Student: The target is the malonate decarboxylase acyl carrier protein of Bradyrhizobium diazoefficiens.

Target sequence: MEDLSFRHPVRARADGARRSAIVGIVASGNLEVLVERVLPDAECAIDIKTAAVGFGEVWRAVIGDFVERYSPGGLKFSINDGGARPDTVSLRLAQAVRSIAENGQ

Starting minibinder: GLSDKEKLEIVDELDEEAYNLLIKGGKPTVKDVLKFNRYVVEKLAPYSDADQNAVEGIYAEKSPYLFDVFLNTIIKAEQ

Folding the sequences together gives this model.
């Protein structure tokens, strides 16, 4: 198991009224993402617990690309990874942003 | 929802793009992986989460070694 943590400045609050959302589970697609609207608008955080040791530079690149694309201001992502493929990581993060952006609550 | 045929057609498109970005040119880079990741997200964006997950599951089953090929390529280049 490896723990990784990324913090990024962003320009604006991510859209939506939802406070939290969960996408995926570790047993399904090997990746679970919890997203919470708990940070100041101009920053985001991504905390990762992964079964795949030694892939920190791949994670840094994937997360950096995600933040550049989505600018998820105010959001903290907590990722539990059982060994997901890099494309699955990007897909689940996009799903998490979409889910928390819904006008549900 | 997507039919089974439509899901398989999308998987074939993902696999073709993976070949073009990660295999055809030999040794892929991290930037090639990021390009493929963006392609997957954009290709699946119009569909429900359930359909996206179903397509991703079929694709992962079809190409179990693509992840290993990429990681081994990066690991070897760093050594």
């Amino acid at each position: 198991m490896e723990d990784l943590s990324f913090r990024h400045p962003v320009r604006a609050r991510a859209d939506g009224a939802r406070r939290s959302a969960i996408v995926g589970i570790v047993a399904s697609g090997n990746l679970e993402v919890l997203v919470e609207r708990v940070l100041p608008d101009a920053e985001c955080a991504i905390d990762i617990k992964t079964a795949a040791v030694g892939f920190g530079e791949v994670w840094r690149a994937v997360i950096g690309d995600f933040v550049e694309r989505y600018s998820p201001g105010g959001l903290k992502f907590s990722i539990n990874d059982g060994g997901a493929r890099p494309d699955t990581v990007s897909l689940r993060l996009a799903q998490a942003v979409r889910s928390i952006a819904e006008n549900g609550q | 929802g997507l039919s089974d045929k439509e899901k398989l057609e999308i998987v074939d498109e993902l696999d073709e793009e993976a070949y073009n970005l990660l295999i055809k040119g030999g040794k892929p880079t991290v930037k090639d992986v990021l390009k493929f990741n963006r392609y997957v997200v954009e290709k699946l964006a119009p569909y429900s989460d359930a359909d996206q997950n179903a397509v991703e599951g079929i694709y992962a089953e079809k190409s179990p070694y693509l992840f290993d090929v990429f990681l081994n390529t990066i690991i070897k280049a760093e050594q």

Tutor: All structures and binding outcomes here are computed, with nothing measured.

Student: What do Val41Tyr and Glu42Tyr do to the binder? Val41 touches target Ser90, and Glu42 forms a salt bridge with target Arg69.

Tutor: Predicted affinity falls, so the starting design remains the parent sequence. Tyr41 reaches target Arg69, Tyr70 and Ala94, but Tyr42 finds no steady partner. Losing the salt bridge may outweigh those gains.

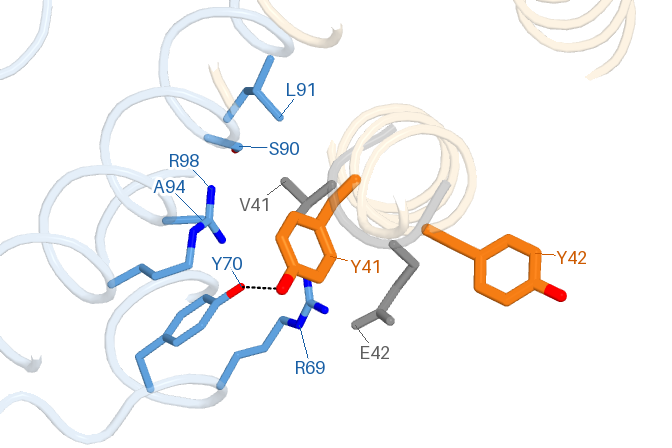
Val41Tyr and Glu42Tyr near target Arg69, Tyr70, Ser90 and Ala94, with old side chains gray, new ones orange and target residues blue. Throughout, dashed lines are the polar contacts of just the one model drawn; some don't hold up in repeat predictions, and the text doesn't count them.

Student: And Phe36Tyr with Asn37Tyr? Phe36 rests against target Asp87, while Asn37 hydrogen-bonds to target Ser90 and the backbone of Pro86 and Asp87.

Tutor: This mutant is predicted to be very damaging. Tyr36 loses steady contact, and Tyr37 touches Pro86 and Asp87 without hydrogen bonds. A ring may fit poorly at 37, though either substitution could be responsible.

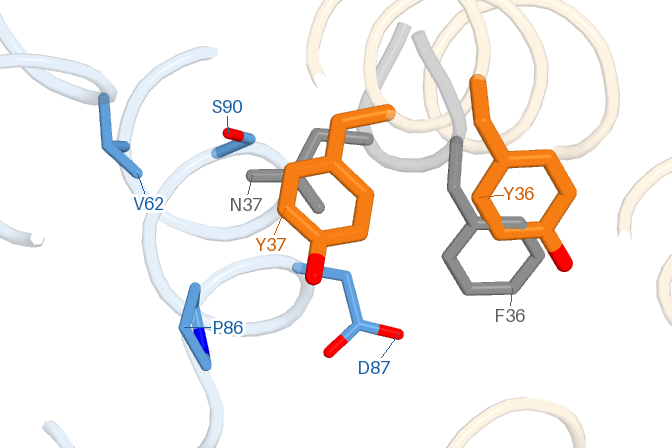
Asn37Tyr and Phe36Tyr beside target Pro86, Asp87 and Ser90.

Student: What about Asn37Pro at that site, plus Asp49Asn? Asp49 touches target Gln95 and pairs with target Arg98.

Tutor: They are predicted to be harmless, but are not kept. Pro37 still meets Pro86 and Asp87, and Asn49 meets Gln95. Asn37's hydrogen bonds and the Arg98 salt bridge disappear, suggesting that they are dispensable.

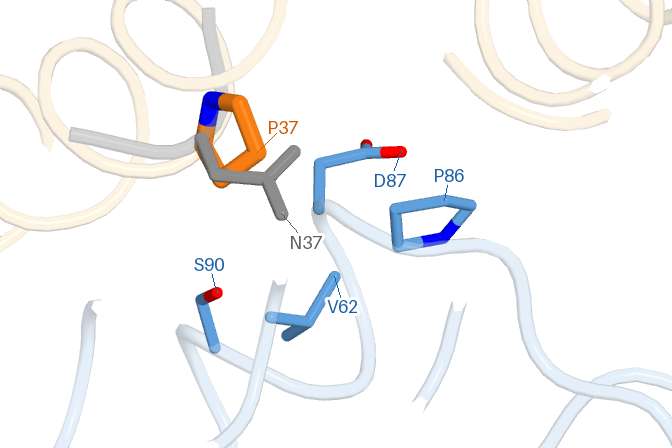
Asn37Pro with target Val62, Pro86, Asp87 and Ser90.

Student: How do Leu34Ala and Leu71Met fare? Leu34 lies against target Ala61, Val62 and Asp65, and Leu71 against target Phe55.

Tutor: Predicted affinity holds steady, and the parent sequence stays. Ala34 retains only Ala61, while Met71 adds target Val58 and Pro86, perhaps compensating.

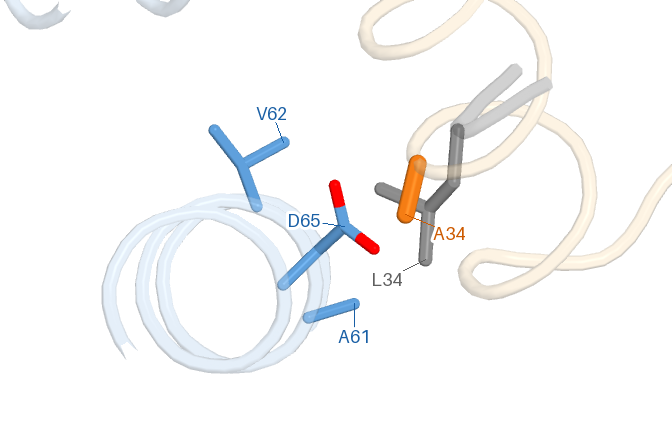
Leu34Ala facing target Ala61, Val62 and Asp65.

Student: What of Gln52Thr with Phe67Gln? Gln52 touches target Leu91 and hydrogen-bonds to Gln95, while Phe67 covers target Arg85 and Pro86.

Tutor: The pair is predicted to be tolerated, without being carried forward. Thr52 keeps only Leu91, and Gln67 has no lasting contact. Binder Leu66 now meets Arg85, which may offset the losses.

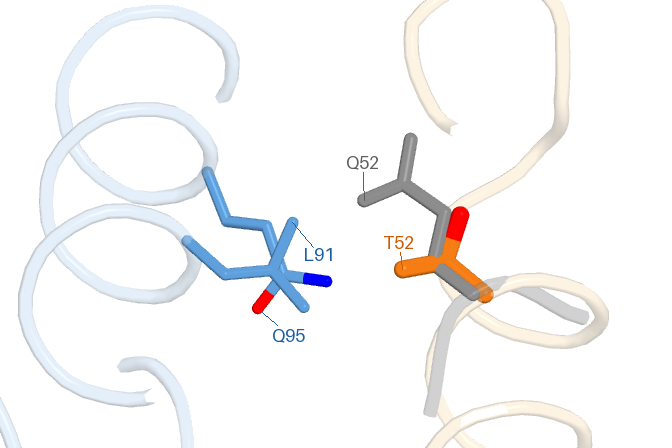
Gln52Thr beside target Leu91 and Gln95.

Student: And Tyr59His alone, where the tyrosine leans on target Arg85?

Tutor: Predicted affinity hardly moves, so tyrosine stays. His59 hydrogen-bonds to Arg85, apparently an even trade for the packing.

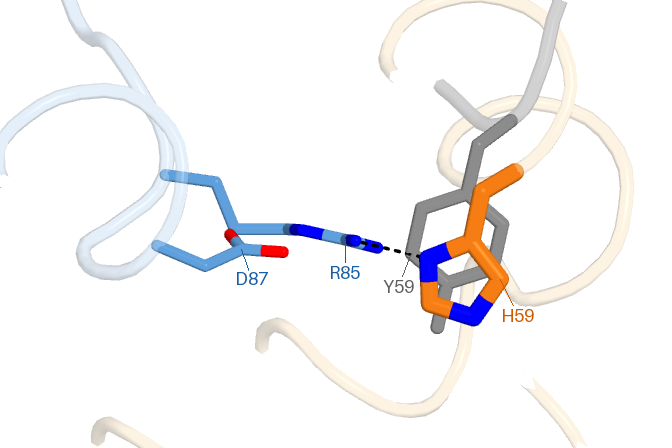
Tyr59His near target Arg85 and Asp87.

Student: Suppose Glu42Asp, Glu56Ala and Tyr59Phe come together. Glu42 pairs with target Arg69, and Tyr59 touches target Arg85. Glu56 hydrogen-bonds to target Thr88, touches Leu91 and sits near Asp87.

Tutor: Predicted affinity rises, and this mutant becomes the parent sequence. Asp42 keeps the salt bridge, Ala56 only grazes Leu91, and Phe59 brushes Arg85 and Asp87. Relief of repulsion between Glu56 and Asp87 is a plausible reason, although no substitution is isolated.

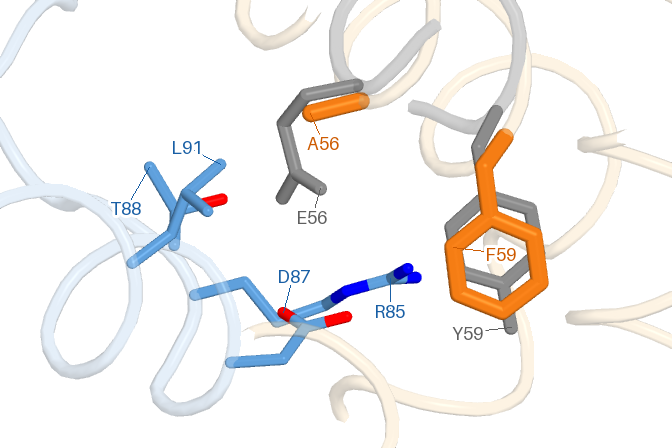
Glu56Ala and Tyr59Phe with target Arg85, Asp87, Thr88 and Leu91.

Student: What does Phe70Met do? In this parent sequence, Phe70 lies across target Arg85, Pro86 and Asp87.

Tutor: It is predicted to be helpful and is carried forward. Met70 touches the same residues, and binder Leu71 gains contact with Pro86. Flexible methionine may follow this loop-to-helix junction better than a rigid ring.

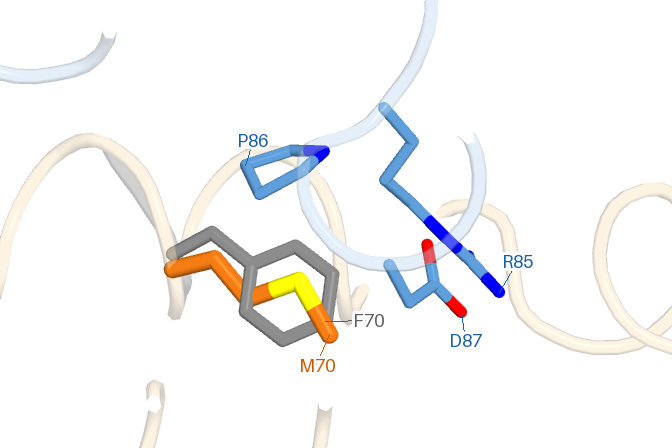
Phe70Met against target Arg85, Pro86 and Asp87.

Student: How about Asn37His, Leu44Trp and Met70Tyr? Asn37 hydrogen-bonds to target Ser90 and the Pro86 backbone, Leu44 touches target Leu91, and Met70 spans target Arg85 to Asp87.

Tutor: Predicted affinity falls sharply, and none is kept. His37 retains the Ser90 bond but loses the backbone bond, Trp44 still meets Leu91, and Tyr70 leaves Arg85 while hydrogen-bonding to Asp87. Three larger rings may crowd this patch, but their individual effects are unresolved.

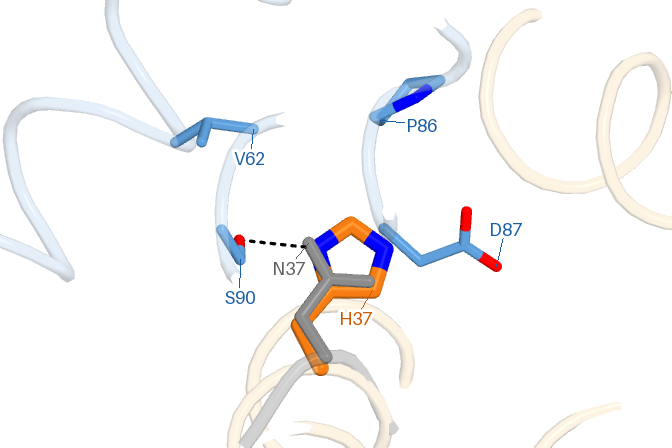
Asn37His among target Val62, Pro86, Asp87 and Ser90.

Student: And Asn37Leu with Asp42Glu? Asn37 has those same bonds, and Asp42 pairs with target Arg69.

Tutor: The combination is predicted to be harmless, leaving the parent sequence in place. Leu37 nestles against target Val62, Pro86 and Asp87, and Glu42 preserves the salt bridge. Nonpolar packing may replace the lost hydrogen bonds.

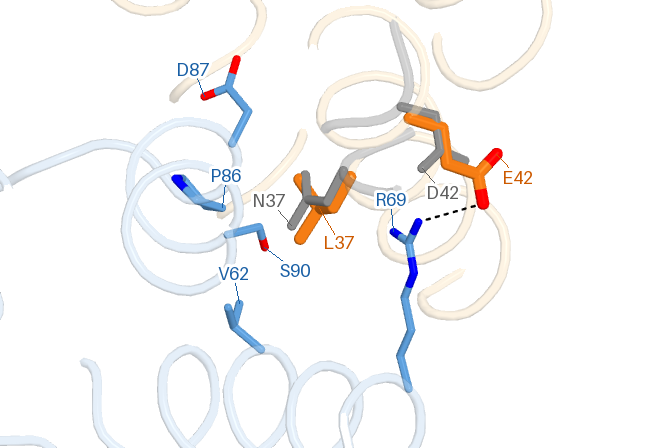
Asn37Leu and Asp42Glu with target Val62, Arg69, Pro86 and Asp87.

Student: What if Asn37Glu joins Arg38Tyr and Phe59Asn? Asn37 also touches target Asp87, Arg38 forms salt bridges with target Asp65 and Glu68, and Phe59 skims target Arg85 and Asp87.

Tutor: That is predicted to be very harmful, and the mutant is dropped. Glu37 hydrogen-bonds to target Ser90 and Asn59 to Arg85, while Tyr38 touches target Arg69 and Ser90. The salt bridges of binder Arg38 and Asp42 vanish. Those losses, plus an acid beside Asp87, probably contribute.

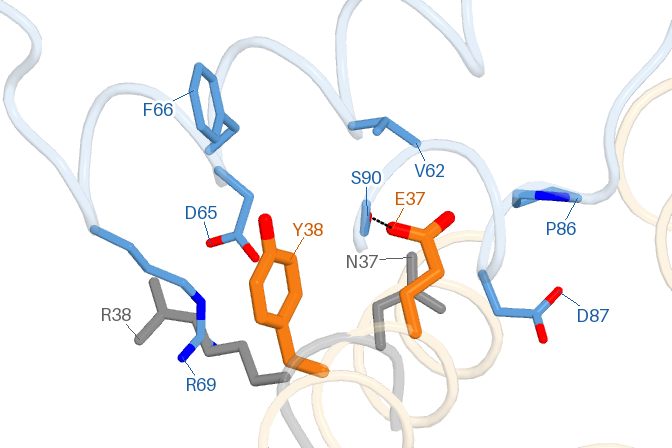
Asn37Glu and Arg38Tyr near target Asp65, Arg69, Asp87 and Ser90.

Student: What happens with Asn53Asp and Glu78Ala? Asn53 hydrogen-bonds to target Arg92 and Gln95, and Glu78 sits against target Glu57.

Tutor: They are predicted to be slightly advantageous, and both enter the parent sequence. Asp53 forms a salt bridge with Arg92 and keeps the Gln95 bond, while Ala78 touches Glu57 without repelling it. Either improvement in charge matching could explain the small gain.

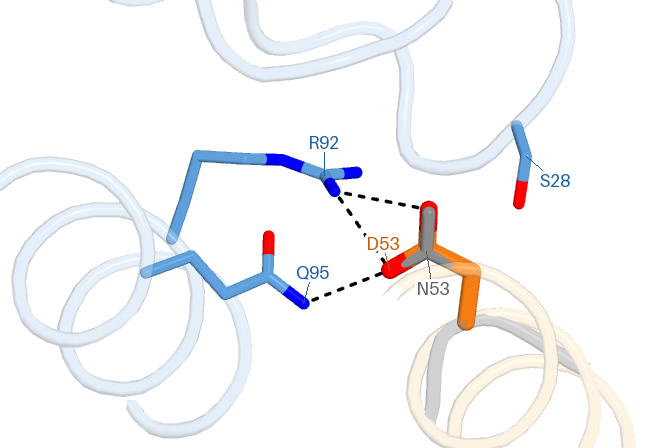
Asn53Asp beside target Ser28, Arg92 and Gln95.

Student: And Asp49Gln? Asp49 now contacts only target Gln95.

Tutor: Predicted affinity is about the same, so aspartate remains. Gln49 also reaches target Val23, a contact that seems to add little.

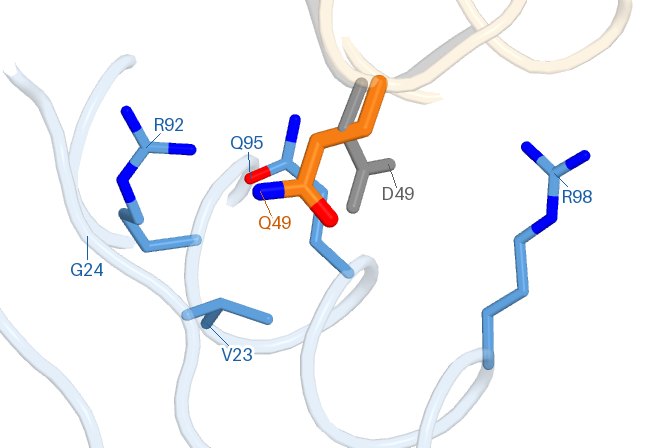
Asp49Gln near target Val23, Gln95 and Arg98.

Student: What about Ala78Asn, where the alanine touches target Glu57?

Tutor: It is predicted to be tolerated, but is not adopted. Asn78 also meets Glu57, suggesting that either uncharged side chain serves.

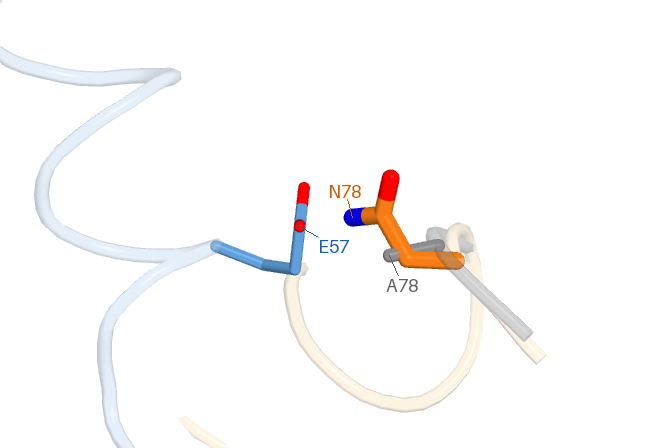
Ala78Asn next to target Glu57.

Student: How do Asp53Glu and Phe67Asp compare with the parent sequence? Asp53 engages target Arg92 and Gln95, and Phe67 covers target Ala84, Arg85 and Pro86.

Tutor: Predicted affinity falls, so neither is retained. Glu53 keeps the Arg92 salt bridge but exchanges Gln95 for target Ile25 and Ser28. Asp67 pairs with Arg85 but leaves Ala84 and Pro86. Stripping water from this new charge may cost more than the pairing repays, though Glu53 could also contribute.

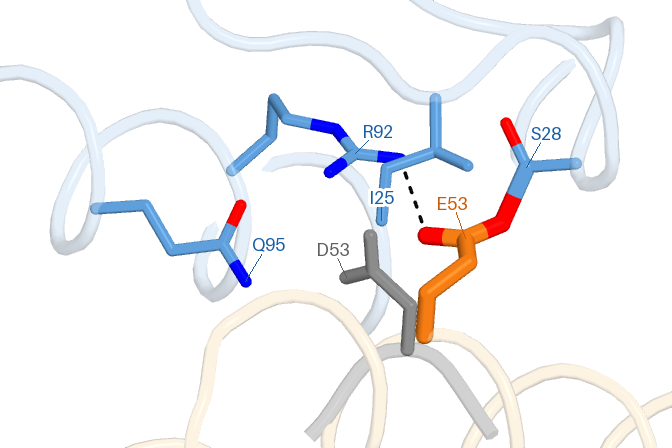
Asp53Glu with target Ile25, Ser28, Arg92 and Gln95.

Student: And Gln52Asn? Gln52 touches target Leu91 and hydrogen-bonds to Gln95.

Tutor: There is little change in predicted affinity, and glutamine stays. Asn52 keeps both contacts and adds a hydrogen bond to target Arg98, but binder Asp53 loses its Gln95 bond, possibly cancelling the gain.

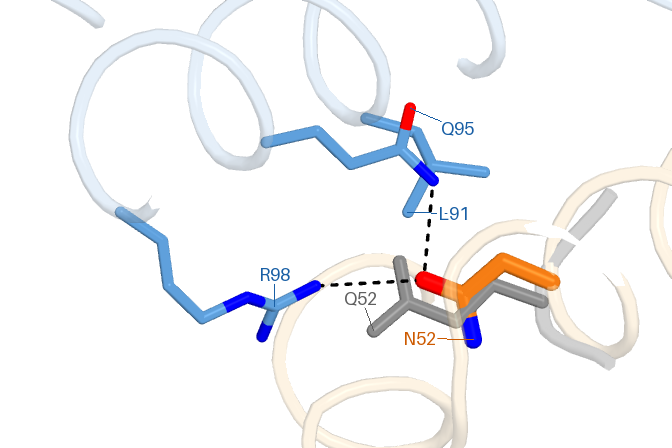
Gln52Asn beside target Leu91, Gln95 and Arg98.

Student: Which design ranks highest overall?

Tutor: The one carrying Glu42Asp, Asn53Asp, Glu56Ala, Tyr59Phe, Phe70Met and Glu78Ala. Its predicted affinity is far above that of the starting design, and its interface is confidently modelled.

Its sequence: GLSDKEKLEIVDELDEEAYNLLIKGGKPTVKDVLKFNRYVVDKLAPYSDADQDAVAGIFAEKSPYLFDVMLNTIIKAAQ

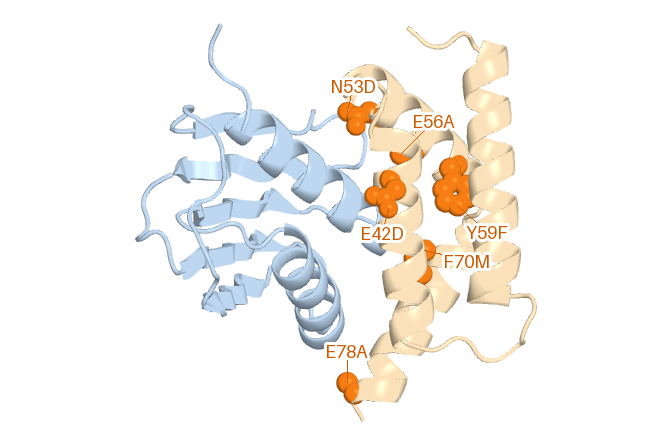
The whole final complex, with the target pale blue, the binder pale orange and side chains that differ from the start as orange spheres.

Student: So what does this target want from a binder?

Tutor: The predictions favor matched charges: binder Arg38 facing target Asp65 and Glu68, an acid at 42 facing target Arg69, and Asp53 facing target Arg92. They also favor uncharged residues at binder positions 56 and 78, near target Asp87 and Glu57.

Around target Arg85 and Pro86, they favor nonpolar cover, most clearly from binder Met70. Binder Phe67 lies alongside, though a mutant with glutamine there is tolerated, and Leu71, Ile74 and Ile75 extend the packing over target Phe55, Val58 and Ala61. Binder position 37 accepts asparagine, proline or leucine, so fit may matter more there than hydrogen bonding.

The predictions disfavor mutants with aromatic residues or glutamate at 37, tyrosine in place of the salt bridges at 38 or 42, or aspartate at 67. Each of those warnings rests on combined substitutions, so the blame may be shared.